# Design review of an antibody Fv against glutaredoxin

Target, a glutaredoxin from Pseudomonadota: MTNVIMYKTPICPYCTKAKGLLQRKGITNITEIDISTSDALREEMLTRSGGRKTVPQIFIGSTHVGGCDDLYELDRQGGLDKLLEGLSSNALK

Starting Fv, with heavy (HC) and light (LC) chains each numbered sequentially: VH: QITLKESGPTLVKPTQTLTLTCTVSGFSLTDYDVNWIRQPPGKALEWLGVIAIDGETYYNAAFMSRLTITKDNSKNQVVLTMNNMDPVDTATYYCARLMMKHEGGSMDYWGQGTLVTVSS VL: DIQMTQSPSSLSASVGDRVTITCKASQDVSLYVAWYQQKPGKAPKLLIYDADTRLTGVPDRFSGSGYGTDFTFTISSLQPEDIATYFCQQQLSSSLTFGQGTKLEIK

Structure prediction before any mutation:
Amino acid sequence: MTNVIMYKTPICPYCTKAKGLLQRKGITNITEIDISTSDALREEMLTRSGGRKTVPQIFIGSTHVGGCDDLYELDRQGGLDKLLEGLSSNALK
Amino acid sequence: QITLKESGPTLVKPTQTLTLTCTVSGFSLTDYDVNWIRQPPGKALEWLGVIAIDGETYYNAAFMSRLTITKDNSKNQVVLTMNNMDPVDTATYYCARLMMKHEGGSMDYWGQGTLVTVSS
Amino acid sequence: DIQMTQSPSSLSASVGDRVTITCKASQDVSLYVAWYQQKPGKAPKLLIYDADTRLTGVPDRFSGSGYGTDFTFTISSLQPEDIATYFCQQQLSSSLTFGQGTKLEIK
Repeated sequence: MTNVIMYKTPICPYCTKAKGLLQRKGITNITEIDISTSDALREEMLTRSGGRKTVPQIFIGSTHVGGCDDLYELDRQGGLDKLLEGLSSNALK
Repeated sequence: QITLKESGPTLVKPTQTLTLTCTVSGFSLTDYDVNWIRQPPGKALEWLGVIAIDGETYYNAAFMSRLTITKDNSKNQVVLTMNNMDPVDTATYYCARLMMKHEGGSMDYWGQGTLVTVSS
Repeated sequence: DIQMTQSPSSLSASVGDRVTITCKASQDVSLYVAWYQQKPGKAPKLLIYDADTRLTGVPDRFSGSGYGTDFTFTISSLQPEDIATYFCQQQLSSSLTFGQGTKLEIK
């Protein structure tokens, strides 16, 4: 089971871009949390992200990756593949 | 240079279908969402809808029963189709690019707009 | 839909004055508010996004602030070229909405 969570809003170009990268990595089961419908979900995102107010906010397992730019930077450095492989390995072991 | 330009008829009769084409240059429709917005003379801006880079659409609920937005990435064209036009639909119609730099969508580049008059 | 109500509907000020326009959302929109300038016969021009961030190239005299439901747009020292109608817009929901506009004139 892949534990990838993305906080988003309905019309969010960076959310679309981040989702595209994750899908190209083979992640098809992203838990998308739409913060536009609930003050509680906005507060949840704020708490989990250590104060980030903007979307997207991306979590892979226990790791807070950050937003779209952070996800792409992690990928450019080769860290995204490692993080996703670690998640699969833990889930299967 | 980034540009958007609206084209199509400037006069439409009541009950007819309006088709407007937004031709973009300086960016790719595979990289940016495009919105349609209208402004009745002397009134506020009204958002009509958006087509996303992946082709998903969102529409203003007030118009969604008669509104369709499509695009052709290779032709750099976004097309608005609005059925059953009425004189209250008289407005300047704009297409606008949704900015990609930050969360949430602000419209950083707009076309010059085209006035569409709905009259007998 | 989330309604955006601007105040005032119009105002008149002198060159050099500080101008303040407010926008109230009918529901919490977090920071997802933009401000546009529209001169007569022209398309709107984006000035501020994410409540307080100036678009590159926008003069420092333009600023925004706010979070939740109450938002403020300020021109710190009004210039003659700032005559326009100003609109706020929310971008949280699946239906984007604009304020009704504030027409700014020079005395």

Nothing here was measured; all structures and effects on binding were predicted.

## 1. HC Met100Val

HC Met100, in CDR-H3, lay against target Pro13, Tyr14 and Lys17, and its backbone hydrogen-bonded to Tyr14. With valine in its place, predicted affinity roughly held. Valine touched only Tyr14, and the backbone bonds to that residue from HC positions 100 and 101 disappeared. Methionine's wider reach therefore seemed dispensable. The starting design remained the incumbent.

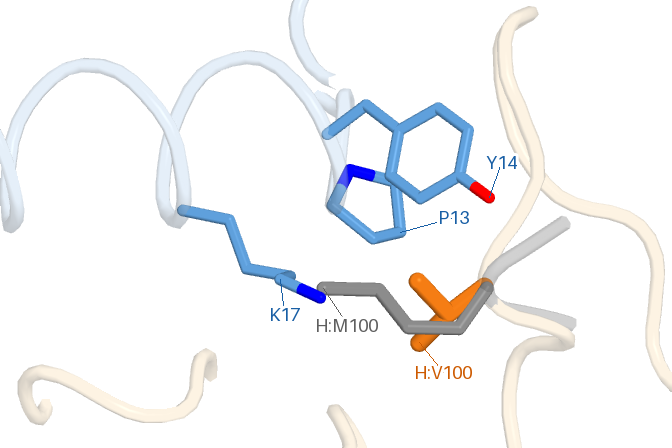
HC Met100Val near target Pro13, Tyr14 and Lys17, with the old side chain gray, the new one orange and target residues blue. These views use one predicted model apiece and draw its polar contacts as dashes; the discussion ignores those that don't recur across predictions.

## 2. HC Lys101Leu, LC Asp28Trp, LC Ser94Met

The HC Lys101 backbone hydrogen-bonded to target Tyr14, LC Asp28 formed a salt bridge with target Arg42, and LC Ser94 touched target Pro10. Against the incumbent, this variant's computed binding was judged worse. It could not be placed reliably on the target. Tryptophan cannot form the salt bridge, which may have mattered, but none of the mutations was isolated.

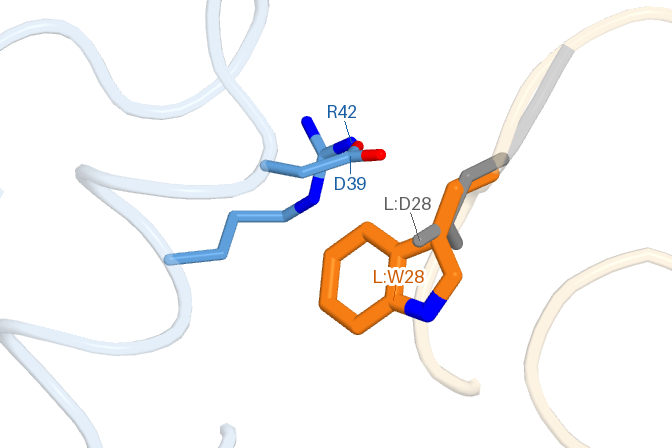
LC Asp28Trp overlaid on the earlier design's pose, near target Asp39 and Arg42.

## 3. LC Ser94Asp, LC Leu96Thr

In CDR-L3, LC Ser94 and Leu96 rested on target Pro10 and Ile11, respectively. Modelled binding deteriorated relative to the incumbent, and no dependable complex emerged. Both mutations added polarity opposite a nonpolar patch, where burying a charge or hydroxyl would probably be costly.

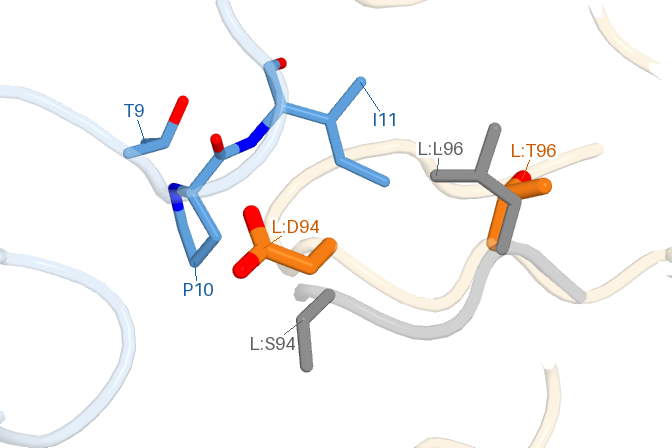
LC Ser94Asp and Leu96Thr overlaid on the earlier design's pose, beside target Thr9, Pro10 and Ile11.

## 4. LC Ser94Thr

LC Ser94, against target Pro10, was now changed alone. The predicted binding call was a loss, and the binder's placement became uncertain. Threonine keeps the hydroxyl and adds only a methyl branch, so the result suggested little spare room beside the proline.

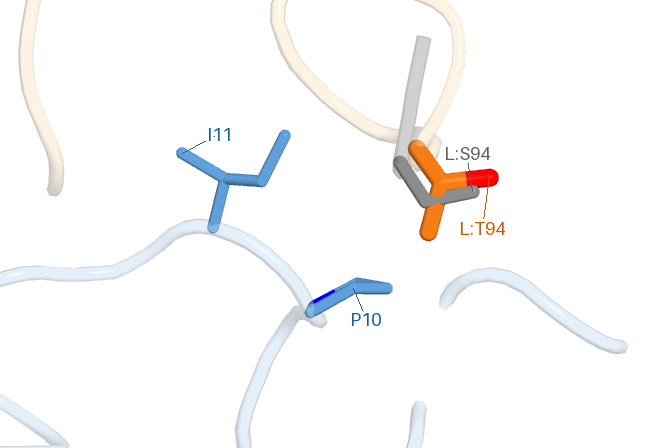
LC Ser94Thr beside target Pro10 and Ile11.

## 5. HC Met100Thr, HC Gly105Ile, LC Leu92Phe

HC Met100 spanned target Pro13, Tyr14 and Lys17, HC Gly105 had no consistent contact, and LC Leu92 touched only target Ser36. After these mutations, the modelled interface was plausibly far more stable, and this design became the incumbent.

LC Phe92 spread across target Thr9, Ile35 and Ser36, HC Ile105 reached target Cys12, and HC Thr100 kept the backbone bond to target Tyr14. HC Asp33 and Ile53 also gained contact with target Pro13, the latter with Lys17 too. Broader nonpolar packing probably helped, although the credit could not be divided among the mutations.

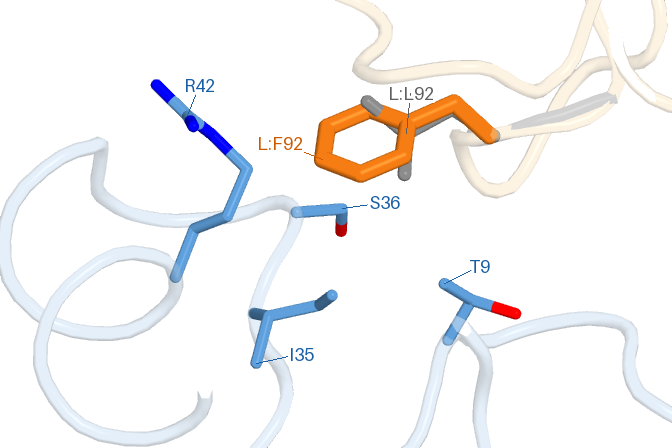
LC Leu92Phe among target Thr9, Ile35, Ser36 and Arg42.

## 6. LC Phe92Ile

The LC Phe92 ring covered target Thr9, Ile35 and Ser36. When isoleucine replaced it, predicted affinity fell. Of those partners only Ser36 remained, and some HC contacts shifted. Like the original leucine, isoleucine apparently lacked the ring's reach, which supported a contribution from phenylalanine itself.

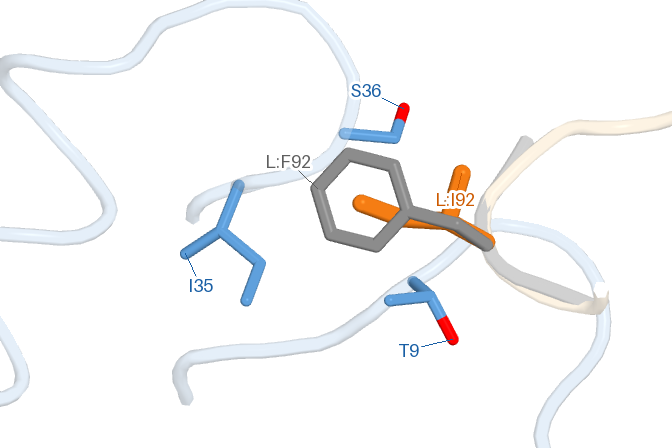
LC Phe92Ile opposite target Thr9, Ile35 and Ser36.

## 7. LC Tyr32Gly

LC Tyr32, in CDR-L1, hydrogen-bonded to the backbone of target Val55. Compared with the incumbent, the glycine variant was predicted to bind far worse. No trustworthy binding geometry was found. Removing the side chain presumably sacrificed that bond, left a gap and loosened the loop.

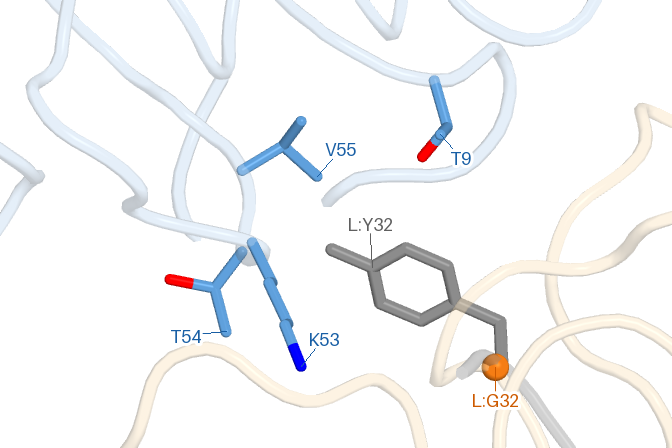
LC Tyr32Gly near target Thr9, Lys53, Thr54 and Val55.

## 8. HC Ile53Leu

HC Ile53, in CDR-H2, sat against the target helix bearing Pro13, Thr16 and Lys17. Computed binding improved over the incumbent, and the mutation was carried forward. Leucine touched the same residues, so the contacts did not explain the gain. Branching farther from the backbone may simply have fitted the helix better.

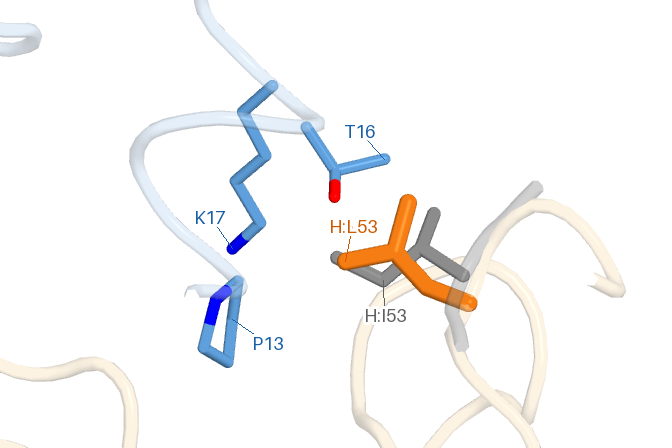
HC Ile53Leu against target Pro13, Thr16 and Lys17.

## 9. HC Asp54His

The neighboring HC Asp54 touched target Thr16. The predicted binding call for histidine was a large loss. The complex could not be modelled with confidence, leaving the cause open. The ring may have been too bulky, or aspartate may have supported the shape of CDR-H2.

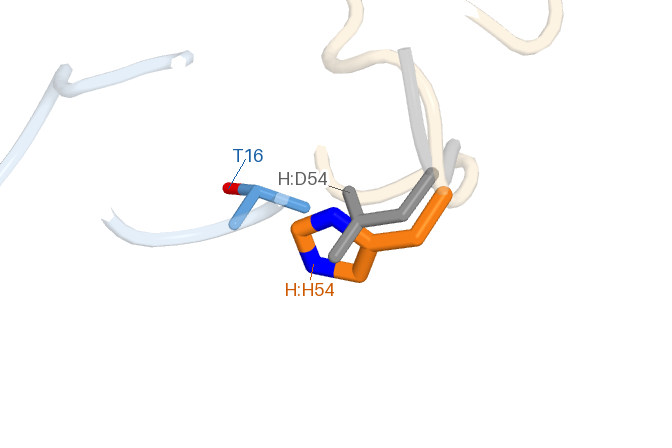
HC Asp54His beside target Thr16.

## 10. HC Leu98Gln, HC Thr100Ile

Both CDR-H3 residues touched target Pro13. HC Thr100 also lay against target Tyr14, bonded to it through its backbone, and hydrogen-bonded to target Lys17. The mutated interface was predicted to be far less stable, with no reliable arrangement of the partners. Glutamine put a polar amide at a nonpolar contact, while isoleucine removed a hydroxyl; either could have contributed.

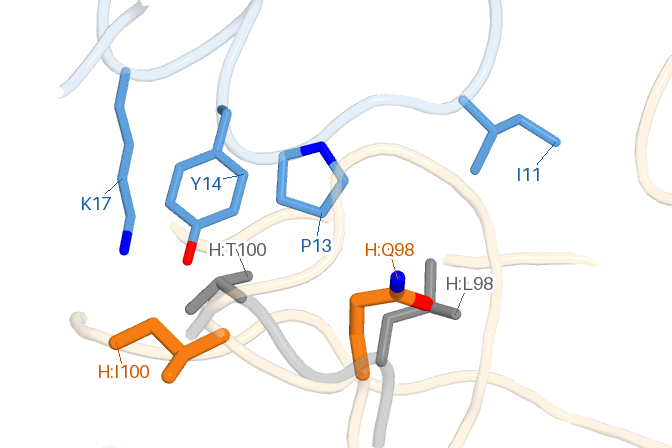
HC Leu98Gln and Thr100Ile overlaid on the earlier design's pose, near target Ile11, Pro13, Tyr14 and Lys17.

## 11. HC Lys101Glu, HC Ser106Gly

In CDR-H3, HC Lys101 only grazed target Tyr14, and HC Ser106 had no lasting target contact. With both mutations in the binder, predicted affinity rose, giving a new incumbent.

Neither new residue consistently touched the target. LC Tyr32 gained packing against target Val55, while HC Ile105 lost target Cys12. Direct contacts offered no clear explanation. The charge reversal may have suited a site bearing target Lys17 and Lys53, or glycine may have let the loop settle differently.

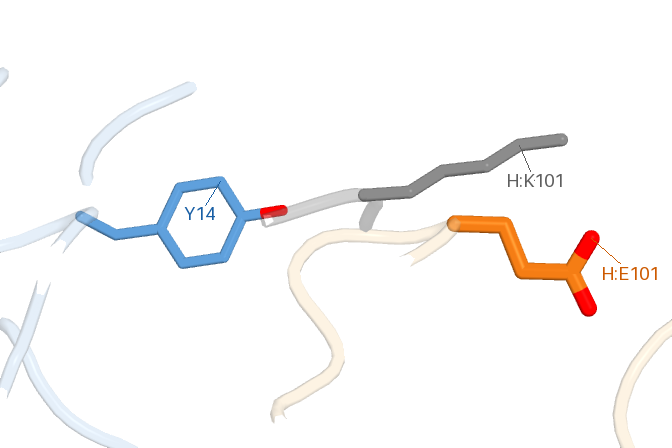
HC Lys101Glu near target Tyr14.

## 12. HC Thr100Leu, HC Glu103Asn, LC Ser94Ile

The HC Thr100 backbone bonded to target Tyr14, and LC Ser94 touched target Pro10. HC Glu103 lay against target Tyr14 and Asp69, hydrogen-bonding to the latter's backbone. Set against the incumbent, this variant's modelled binding was judged far worse.

Each new residue nevertheless found target partners: HC Leu100 touched Pro13 and Tyr14, HC Asn103 bonded to Tyr14 and Asp69, and LC Ile94 reached Pro10 and Ile11. However, HC Tyr58 lost its hydrogen bond and packing with target Pro10, and LC Tyr32 lost its packing with target Val55. Bulk at LC position 94 may have displaced HC Tyr58, consistent with design 4.

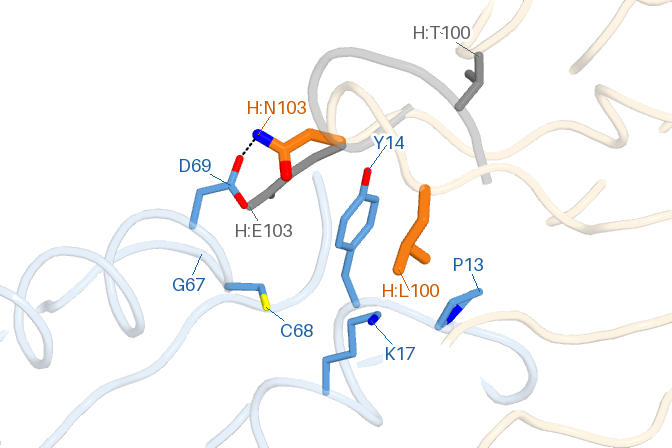
HC Glu103Asn and Thr100Leu near target Pro13, Tyr14, Lys17 and Asp69.

## 13. HC Leu98Ile, HC Ile105Phe, LC Leu31Asn

HC Leu98 touched target Pro13, HC Ile105 touched target Pro13 and Tyr14, and LC Leu31 lay along target Lys53 and Thr54. Predicted binding weakened relative to the incumbent.

HC Ile98 retained its contact, and HC Phe105 added target Cys12 and Val55. But LC Asn31 only brushed target Lys53, and HC Met99 lost target Pro13, Tyr14 and Lys17. Those losses may have outweighed the ring's extra reach and new contacts from LC Tyr32 and HC Thr100.

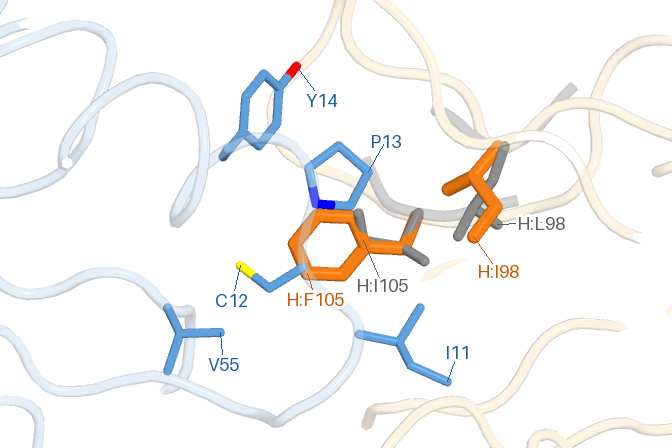
HC Ile105Phe and Leu98Ile among target Ile11, Cys12, Pro13, Tyr14 and Val55.

## 14. HC Gly104Arg, HC Ile105Leu

HC Gly104 skimmed target Tyr14, while HC Ile105 covered both that residue and target Pro13. The computed binding call was a loss. Arginine found no stable partner, leucine kept only Pro13, and LC Tyr32 stopped packing against target Val55. Thinner packing or the loss of glycine's flexibility could have been responsible.

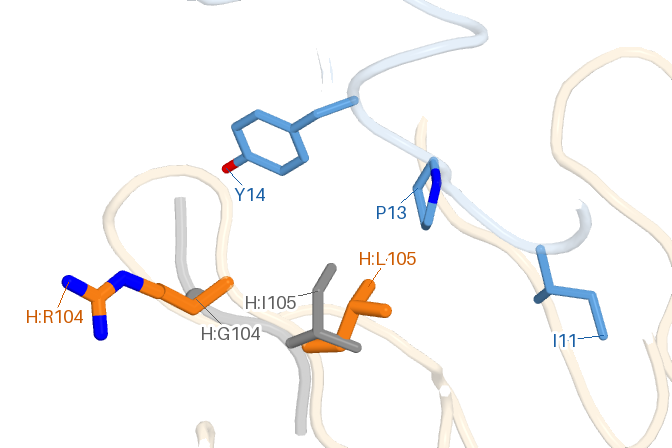
HC Ile105Leu and Gly104Arg near target Ile11, Pro13 and Tyr14.

## 15. HC Glu103Thr

HC Glu103 touched target Tyr14 and bonded to the backbone of target Asp69, despite lying near that residue's negative charge. With threonine, the modelled interface was plausibly less stable. The new residue touched target Thr54 instead, and HC Met99 lost its helix contacts, although HC Thr100 and His102 gained contacts with target Tyr14. Glutamate's reach and hydrogen bond were apparently worth more than relief from charge repulsion.

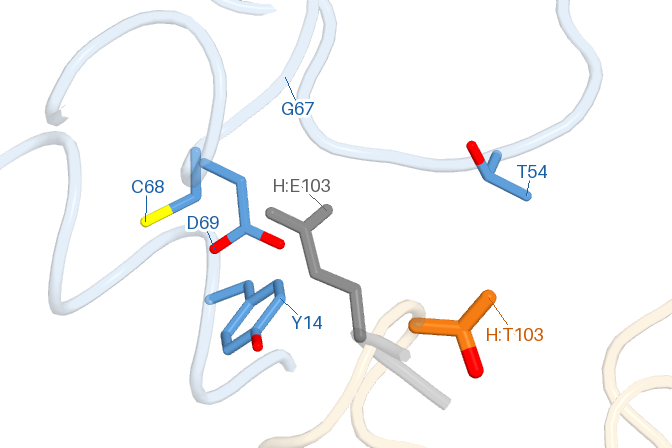
HC Glu103Thr near target Tyr14, Thr54 and Asp69.

## 16. HC Val50Leu, HC Gly104Phe, LC Leu96Ile

HC Val50, in CDR-H2, and LC Leu96 both met target Ile11, while HC Gly104 scarcely reached target Tyr14. Modelled in complex, this variant seemed a far weaker binder.

Both Ile11 contacts survived, and phenylalanine found no consistent partner. Other CDR-H3 residues gained contacts, but HC Met99 again left the target helix. Replacing glycine may have reshaped the loop, though a poorer fit around target Ile11 could not be excluded.

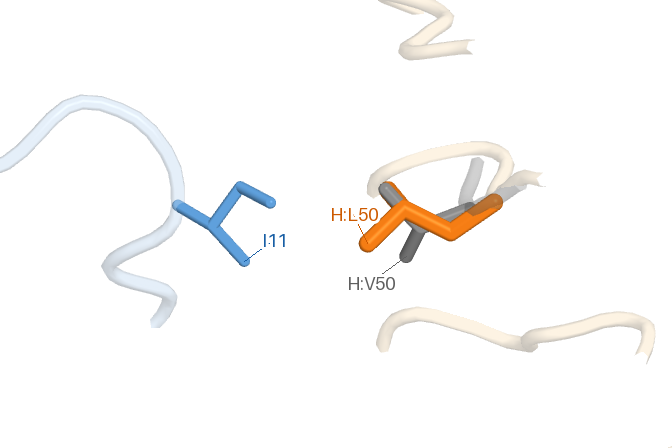
HC Val50Leu beside target Ile11.

## 17. HC Asp33Asn, HC Gly104Ile, LC Asp28Asn

HC Asp33, in CDR-H1, touched target Pro13, and HC Gly104 grazed target Tyr14. LC Asp28 paired with target Arg42, close to the like-charged target Asp39. When these mutations were introduced, predicted affinity fell.

HC Asn33 kept its contact, HC Ile104 made no steady one, and LC Asn28 exchanged the salt bridge for a hydrogen bond and packing. HC Thr100 and His102 gained contacts as HC Met99 lost its own. The missing charge pair and an altered CDR-H3 were both plausible causes.

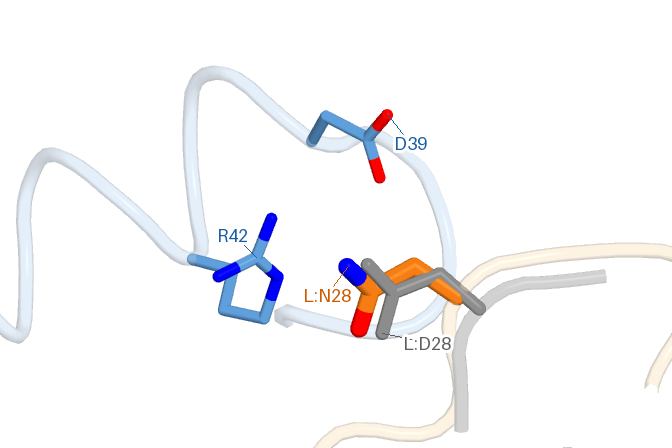
LC Asp28Asn near target Asp39 and Arg42.

## What the predictions favored

Design 11 was the best overall, with a confidently modelled interface and far better predicted binding than the start. It carried HC Ile53Leu, Met100Thr, Lys101Glu, Gly105Ile and Ser106Gly, together with LC Leu92Phe.

Final Fv: VH: QITLKESGPTLVKPTQTLTLTCTVSGFSLTDYDVNWIRQPPGKALEWLGVIALDGETYYNAAFMSRLTITKDNSKNQVVLTMNNMDPVDTATYYCARLMTEHEGIGMDYWGQGTLVTVSS VL: DIQMTQSPSSLSASVGDRVTITCKASQDVSLYVAWYQQKPGKAPKLLIYDADTRLTGVPDRFSGSGYGTDFTFTISSLQPEDIATYFCQQQFSSSLTFGQGTKLEIK

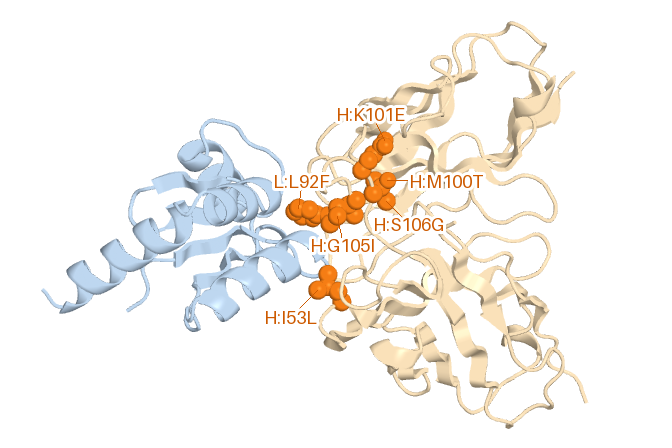
The final complex, with the target pale blue, the binder pale orange and side chains that differ from the start as orange spheres.

The predictions favored closely fitted, largely nonpolar coverage from target Pro10 to Lys17. HC Trp47, Val50 and Tyr58 and LC Leu96 surrounded target Ile11, while HC Leu53, Leu98, Met99 and Ile105 covered the helix around target Pro13. Leucine was preferred to isoleucine at HC position 53, and an aromatic ring at LC position 92 suited target Thr9, Ile35 and Ser36.

They also favored side chains able to hydrogen-bond to the target backbone: HC Tyr58 to Pro10, LC Tyr32 to Val55 and HC Glu103 to Asp69. The best design also kept aspartates at HC position 54, beside target Thr16, and LC position 28, opposite target Arg42.

The clearest changes to avoid were enlarging LC Ser94, stripping the ring from LC Tyr32 or Phe92, shortening HC Glu103 and placing histidine at HC position 54. Replacing HC Gly104, or making HC Leu98, LC Leu31 or LC Leu96 polar, also accompanied predicted losses, though these were tested only in combinations. New contacts were no assurance of better predicted binding when HC Tyr58 or Met99 lost theirs.